# Designing a nanobody against a Uso1/P115-like head domain

The starting design is a 114-residue nanobody (VHH) set against a mostly helical surface of its target, the vesicle tethering protein Uso1/P115-like head domain-containing protein from Strongyloidea. All structures and outcomes here come from computed models of the complex, not from measurements.

Target: MLKKPVFIPSLLAAIDDYDITVRRVGIQLLTSLLRHRGPEVQAAVMAQPTGVPHLVDIVHDRREVVRNEAVLMLCELSRSNSQIQQLLAYENTFVHLLDIIDTEPLDSIIIEDCLFVILNLLRKNAMNQQLFRENNLIARLCVVLNAFLYGSEEEPDGGEWVKQRTANIIFLLQVIRSLVSPDNSGTNTHAAQKAIHQTSSFYHCS

Starting nanobody: QVQLVESGGGLVQVGGSLRLSCVVSGSIDDYYWMGWYRQAPGKRREMVADITTLGSAKYAGSVKGRFTISRDNAKKTSYLQMNNVKPEDTGVYYCRLIAVVVYWGQGTQVTVSS

The two are predicted to dock like this:
Amino acid sequence: MLKKPVFIPSLLAAIDDYDITVRRVGIQLLTSLLRHRGPEVQAAVMAQPTGVPHLVDIVHDRREVVRNEAVLMLCELSRSNSQIQQLLAYENTFVHLLDIIDTEPLDSIIIEDCLFVILNLLRKNAMNQQLFRENNLIARLCVVLNAFLYGSEEEPDGGEWVKQRTANIIFLLQVIRSLVSPDNSGTNTHAAQKAIHQTSSFYHCS
Amino acid sequence: QVQLVESGGGLVQVGGSLRLSCVVSGSIDDYYWMGWYRQAPGKRREMVADITTLGSAKYAGSVKGRFTISRDNAKKTSYLQMNNVKPEDTGVYYCRLIAVVVYWGQGTQVTVSS
């Protein structure tokens, strides 16, 4: 299957197809290849002149199912590869994922997937952490966290919805924790530390 | 300091319309969410509508189709258009702003009369 990495240019072309079914299949196949032959597929994507920028653009697809599959593809593309992680950050992937979070219900699965990609790009990557801070994106994380904290709602009954909302909060806290260190001071960092404390108190004391 | 000033509340007849406004005064980052909550006598404060910086809106089921939330980011203002109001819409309406800190307005009374 991966004996012919030249296959990647054909997948990149399929992802641009007019037919949504062809785009979905192309993304799903690329995701499967990344999962089973990660380093080889990552290298083949990097060999393409606009490979990484092209894949990032898919998160703007008008069809929600294609967009969501692109986020899953980015989870695999970013895994254990600092060069790809830096390229993804350069292509403004943080903002694109935060924009998806902005439009989705707080208990949706896609929020977890977006946060997981963000965490992959930040974990053990000081350059990407600095870029995230410099673009004032910690403030956006604080807004989302406060929406969880003060979004009163709908605590319906649903066990699955409570579990997914809790998972989303846990991932969000992990992302914020990766950005807040003793070496980093600033208004948004202090607000993030306060928001973490309030959230921990809410979920532990209630 | 950041303050939220609600206006537009008052008396409105059943089936009528009313528009609430909330203006943010003071210095604040450009990224924040806004919302409207209400509290009837003897009841808990409940969400009515929320709107994100990018304009994504959510509504309580009891007001969906009748109320519309909108915002003008240049004026730092949120609007709640209340159409076809019902007696159960009576209460104090609070503006809420979610930024790195959460702010609440002092509330504006809406009374639906028959």

Numbering is sequential along each chain, without an antibody scheme. The nanobody's Y31 and W33 in CDR1 and T52 in CDR2 hydrogen-bond to target D102, while its L54 and S56 rest nearby. CDR3 lies along the target from A139 to Y150, making hydrogen bonds to N146 and the Y150 backbone. Substitutions always refer to the nanobody, and each variant is made from the running best and compared with it.

## V100T

What happens when V100 in CDR3 becomes threonine?

The variant ranks about the same and is not kept. Threonine, similar to valine in shape, preserves the contact with target A139 and the backbone hydrogen bond to N146. It also touches C142, and nanobody Y37 and K58 reach target S152 and E153, without evident benefit.

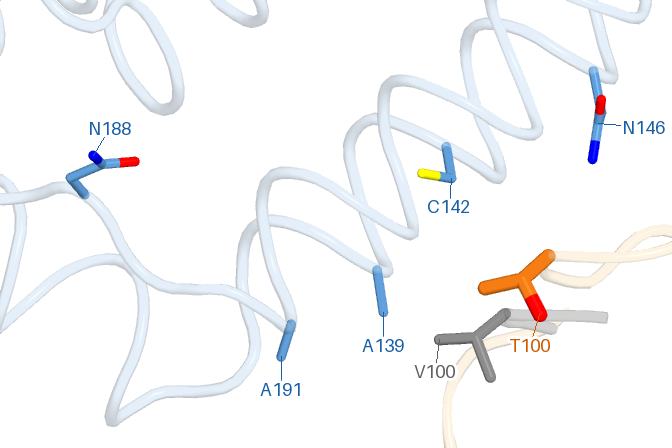
V100T near target A139, C142 and N146, with the old side chain gray, the new one orange and target residues blue. In every panel, a dashed line is a polar contact in that particular model; only those that persist from model to model count as bonds in the text.

## Y31I and V100E

How do isoleucine at 31 and glutamate at 100 fare together?

The pair is predicted to bind far worse and is dropped. The model finds no reliable placement for the nanobody. Isoleucine cannot make tyrosine's hydrogen bond to target D102, and glutamate brings charge to where valine met nonpolar A139. Either could be responsible.

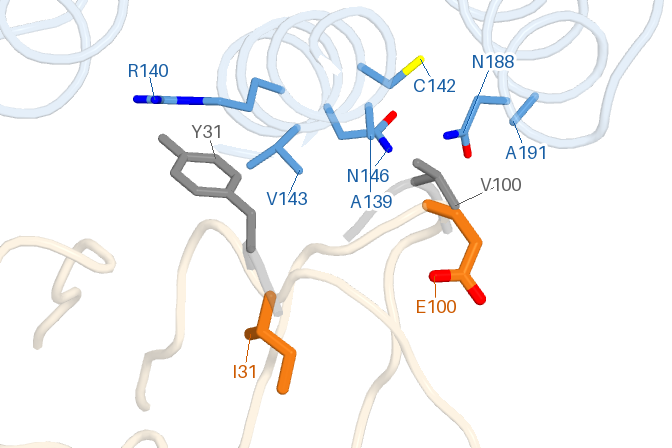
Y31I and V100E laid onto the earlier design's pose, near target A139, R140 and V143.

## T52N

What does asparagine do in place of T52 in CDR2?

It ranks worse and is discarded. Threonine touches and hydrogen-bonds to the side chain of target D102, whereas asparagine bonds only to its backbone. Nanobody I98 also loses touch with target V143. A short hydroxyl side chain probably fits this acid better.

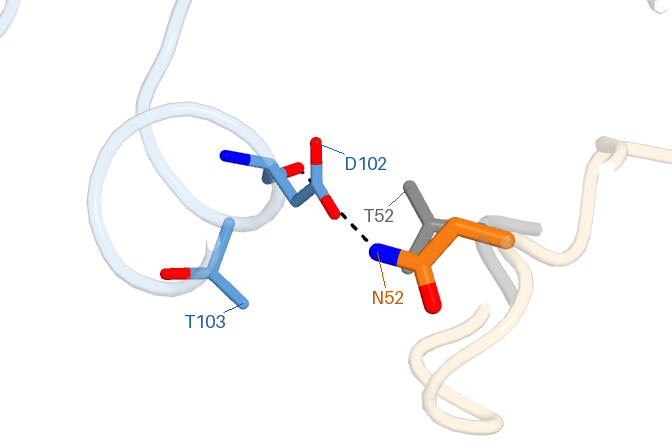
T52N beside target D102 and T103.

## Y31S and T52S

What comes of putting serine at both 31 and 52?

This variant is predicted to bind better and becomes the running best. S31 still touches target R140 but gives up D102 and V143. S52 keeps threonine's interactions with D102 and adds a hydrogen bond to its backbone. Nanobody T53 now bonds to D102 too, and D29 to target N136. The richer network around D102 may explain the gain, though neither serine can be credited alone.

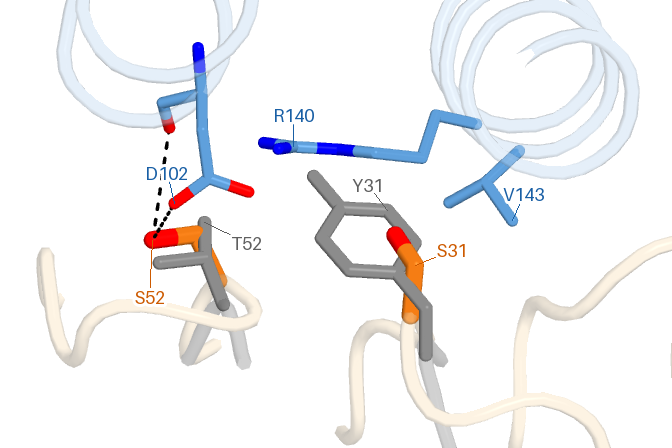
Y31S and T52S with target D102, R140 and V143.

## W33R and T53N

How does the complex respond to arginine at 33 and asparagine at 53?

The pair is predicted to stabilize it, and both are carried forward. Tryptophan hydrogen-bonds to target D102 and lies against L106, V143 and A147. Arginine retains V143, forms a salt bridge with D102 and bonds to its backbone. N53 keeps only the backbone-mediated bond that T53 makes to D102, while nanobody S52 and S56 lose bonds to the target backbone. Charge pairing plausibly outweighs these losses, but its effect is not isolated.

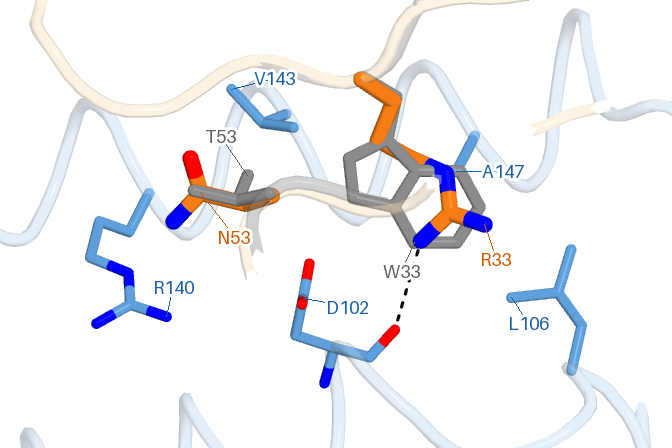
W33R and T53N with target D102, L106, V143 and A147.

## R96L and A99R

What if CDR3 takes leucine at 96 and arginine at 99?

By the model, this variant is much less likely to bind, and it is set aside. No dependable pose emerges. Leucine cannot reproduce arginine's hydrogen bond to the backbone of target Y150. A bulky arginine at 99 might also disturb the stretch of nanobody backbone that bonds to target N146.

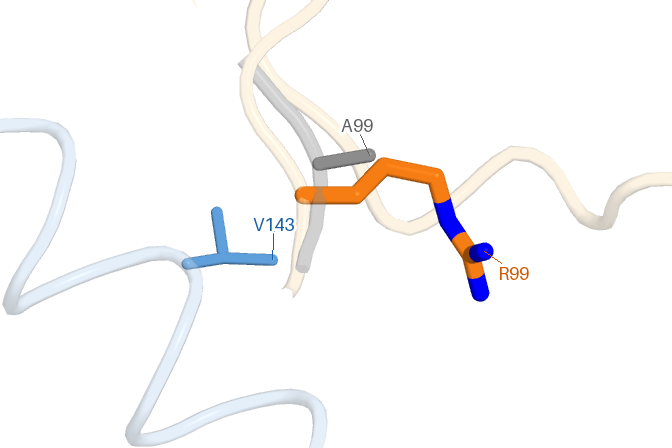
A99R beside target V143.

## S31I and A99S

Where do isoleucine at 31 and serine at 99 leave the design?

It ranks far worse, so neither is kept. The predicted placement is too uncertain to read contacts from. In the running best, S31 touches target R140 and the A99 backbone bonds to N146. Branched isoleucine may fit poorly at 31, but this pair cannot settle the cause.

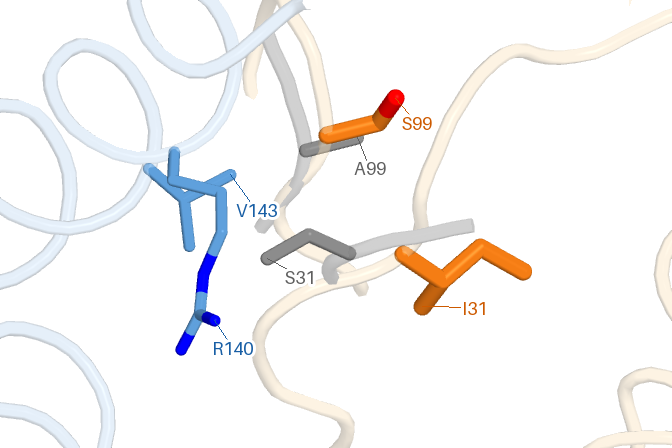
S31I and A99S laid onto the earlier design's pose, with target R140 and V143.

## R96Q

What is the effect of glutamine at 96?

The variant is predicted to bind better and takes over as the running best. Glutamine makes the same hydrogen bond to the backbone of target Y150 as arginine, so that bond needs no positive charge. Nanobody K58 loses its salt bridge with target E153. These contacts do not explain the gain.

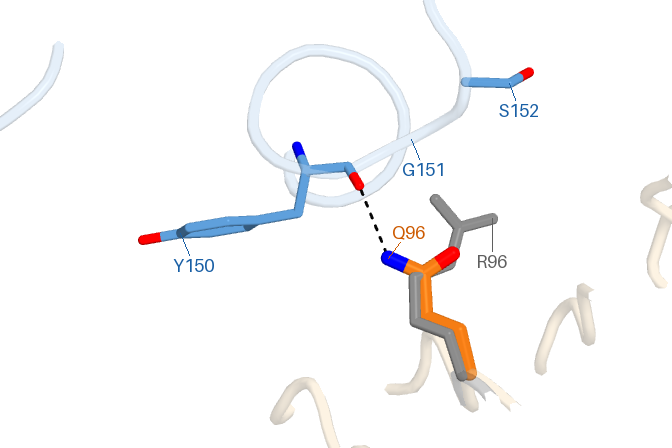
R96Q beside target Y150, G151 and S152.

## I98Y and V100Y

How do tyrosines at 98 and 100 affect the complex?

They are predicted to destabilize it severely and are dropped. The model cannot position this variant with confidence. In the running best, I98 rests against target N146 and A147, and V100 against A139 and C142. One or both rings may be too large to lie so close to the helix.

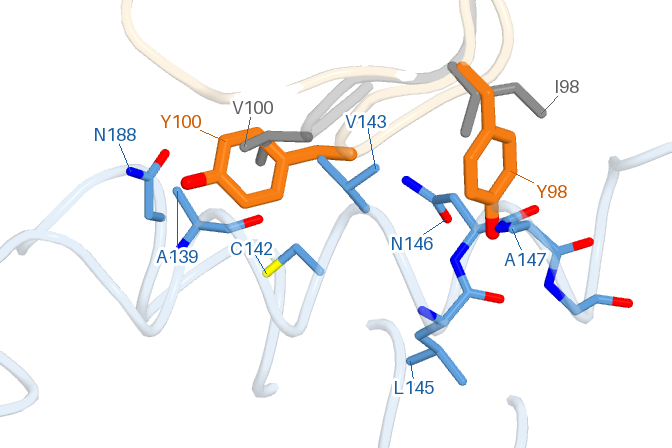
I98Y and V100Y laid onto the earlier design's pose, near target A139, C142, N146 and A147.

## S31Y

What happens when position 31 returns to tyrosine?

The variant ranks better and is the new running best. Serine touches only target R140, while tyrosine also reaches V143 and hydrogen-bonds to D102. Nanobody S52 regains its bond to the D102 backbone. A ring tipped with a hydroxyl seems to suit this mixed surface, suggesting that the earlier serine pair may have gained despite Y31S.

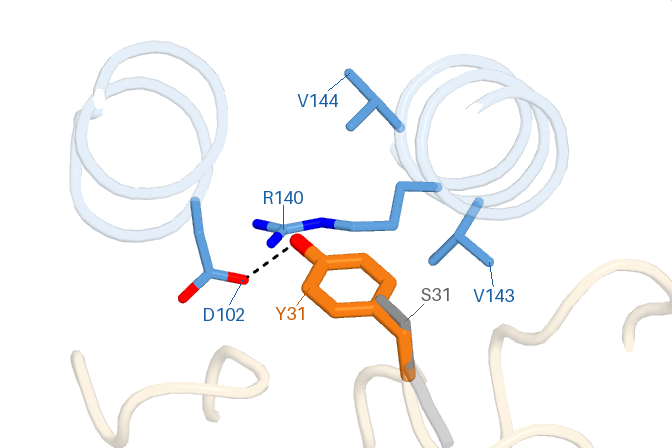
S31Y with target D102, R140, V143 and V144.

## D29S and Y31I

How does CDR1 fare with serine at 29 and isoleucine at 31?

The variant is predicted to bind worse and is not retained. D29 only grazes target N136, A139 and N188, and serine makes no lasting contact. I31 touches A139, R140 and V143 but loses D102, while nanobody S52 loses its bond to the D102 backbone. The weakened hold on D102 is the likelier cause.

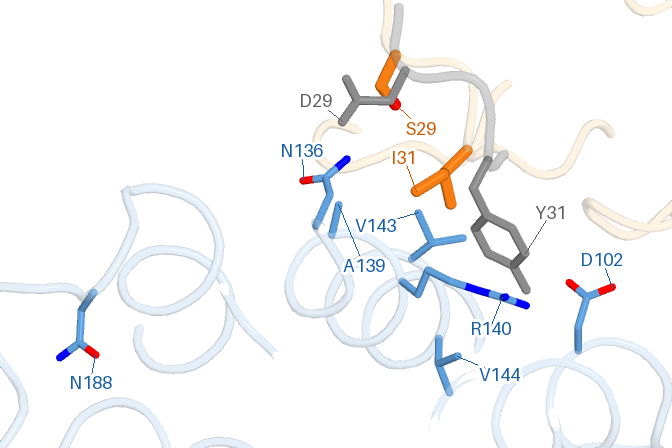
D29S and Y31I near target D102, N136, R140 and V143.

## L54T

What does threonine bring to position 54 in CDR2?

The variant is less likely to bind, by the model, so leucine stays. Threonine keeps the backbone hydrogen bond to target D102 and adds one from its side chain. However, it loses leucine's contacts with D99 and T103, and nanobody S52 lets go of the D102 backbone. Covering this surface appears to matter more than another polar bond.

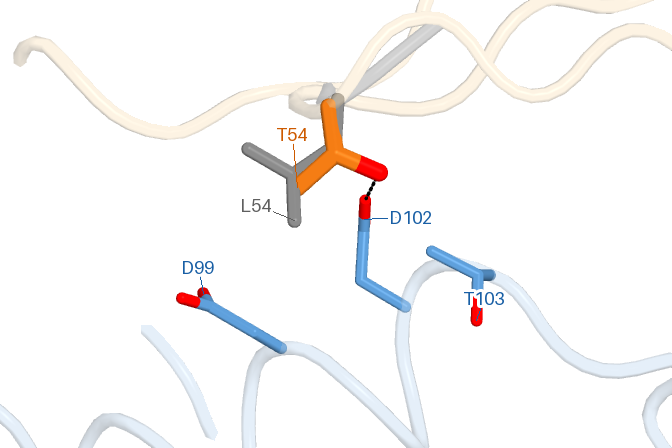
L54T with target D99, D102 and T103.

## A99S

What does serine at 99 do by itself?

The ranking is essentially unchanged, and alanine stays. The bond to target N146 comes from the backbone and survives, although nanobody S52 loses its bond to the D102 backbone. This casts suspicion on isoleucine in the earlier S31I and A99S pair, albeit in a different background.

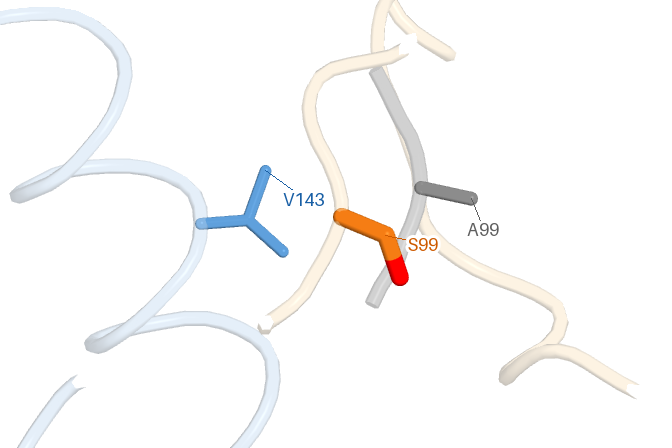
A99S beside target V143.

## S56T

How does an extra methyl group at 56 play out?

Predicted binding is about the same, and the substitution is not adopted. Threonine still touches target T103 but loses serine's hydrogen bond to its backbone. Nanobody S52 also loses its bond to the D102 backbone. Neither bond seems essential.

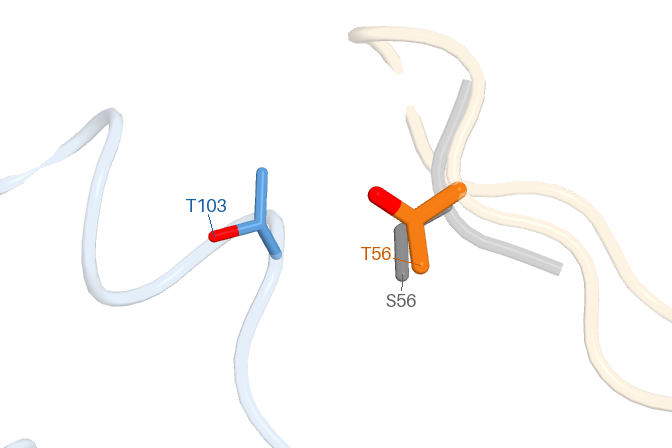
S56T beside target T103.

## I98V

What follows from shortening I98 to valine?

The variant ranks level with the running best, which stands. Valine keeps contact with target N146 but no longer reaches A147, so that contact apparently contributes little.

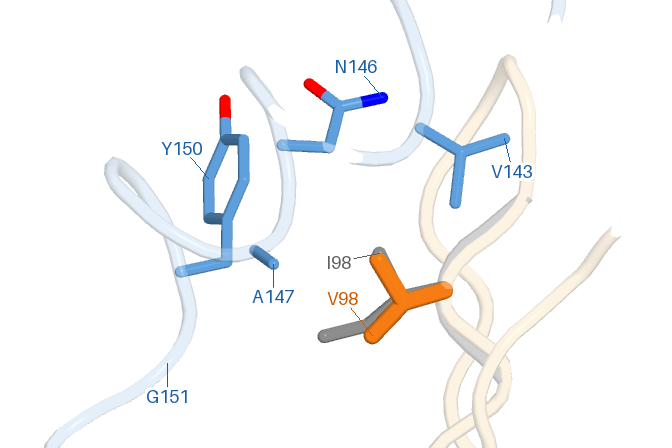
I98V near target V143, N146 and A147.

## Y31H and R33S

What do histidine at 31 and serine at 33 do to CDR1's hold?

The pair is predicted to bind far worse and is discarded. H31 touches only target R140, losing D102 and V143. S33 has no persistent target contact, forfeiting the salt bridge and hydrogen bond to D102 along with V143 and A147. Losing both CDR1 links to D102 probably explains the drop, though their shares cannot be separated.

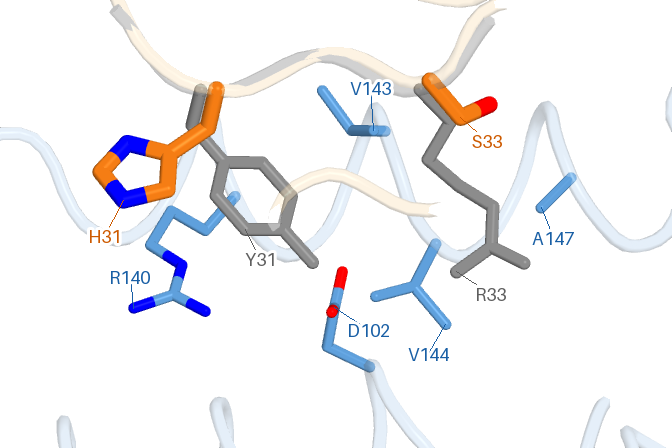
Y31H and R33S with target D102, R140, V143 and A147.

## D29S

How does serine at 29 fare alone?

It makes no appreciable difference to the ranking, and aspartate stays. The faint contacts with target N136, A139 and N188 disappear at no evident cost. This points to Y31I as the harmful half of the earlier D29S and Y31I pair.

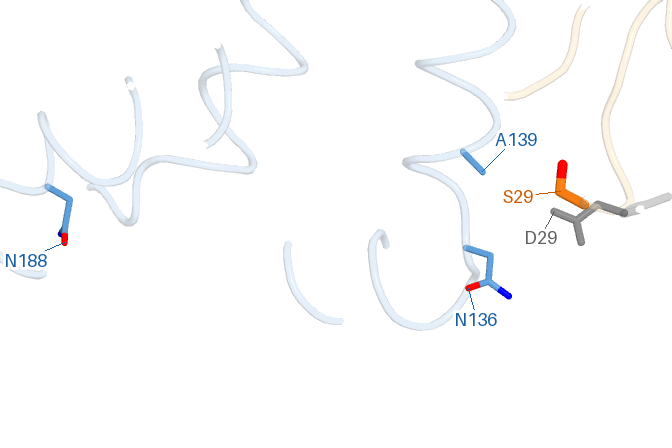
D29S near target N136, A139 and N188.

## The overall best design

The best design carries W33R, T52S, T53N and R96Q, with Y31 restored. It ranks far better than the start, and its interface is predicted with confidence.

Final nanobody: QVQLVESGGGLVQVGGSLRLSCVVSGSIDDYYRMGWYRQAPGKRREMVADISNLGSAKYAGSVKGRFTISRDNAKKTSYLQMNNVKPEDTGVYYCQLIAVVVYWGQGTQVTVSS

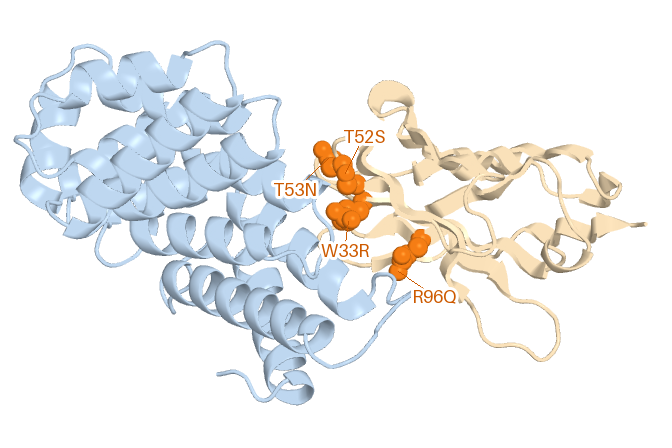
The whole final complex, with the target pale blue, the nanobody pale orange and side chains that differ from the start as orange spheres.

## What this target wants

The predictions favor a binder that surrounds target D102. Nanobody position 31 does best with tyrosine, which links that acid to R140 and V143. Arginine at 33 supplies an opposing charge, serine at 52 a small hydroxyl, and the backbone at 53 and 54 further hydrogen bonds. Leucine at 54 covers target D99 and T103.

In CDR3, the models favor glutamine at 96 to bond with the backbone of target Y150. Compact side chains at 98 to 100 appear to let the nanobody backbone reach target N146, while V102 rests against N146 and Y150. Conservative substitutions at 29, 56 and 98 to 100 change little.

The predictions argue against isoleucine at 31, asparagine at 52, threonine at 54, and removing the links from 31 and 33 to D102 together. Bulky or charged residues at 98 to 100 also look risky, although they appear only in paired substitutions.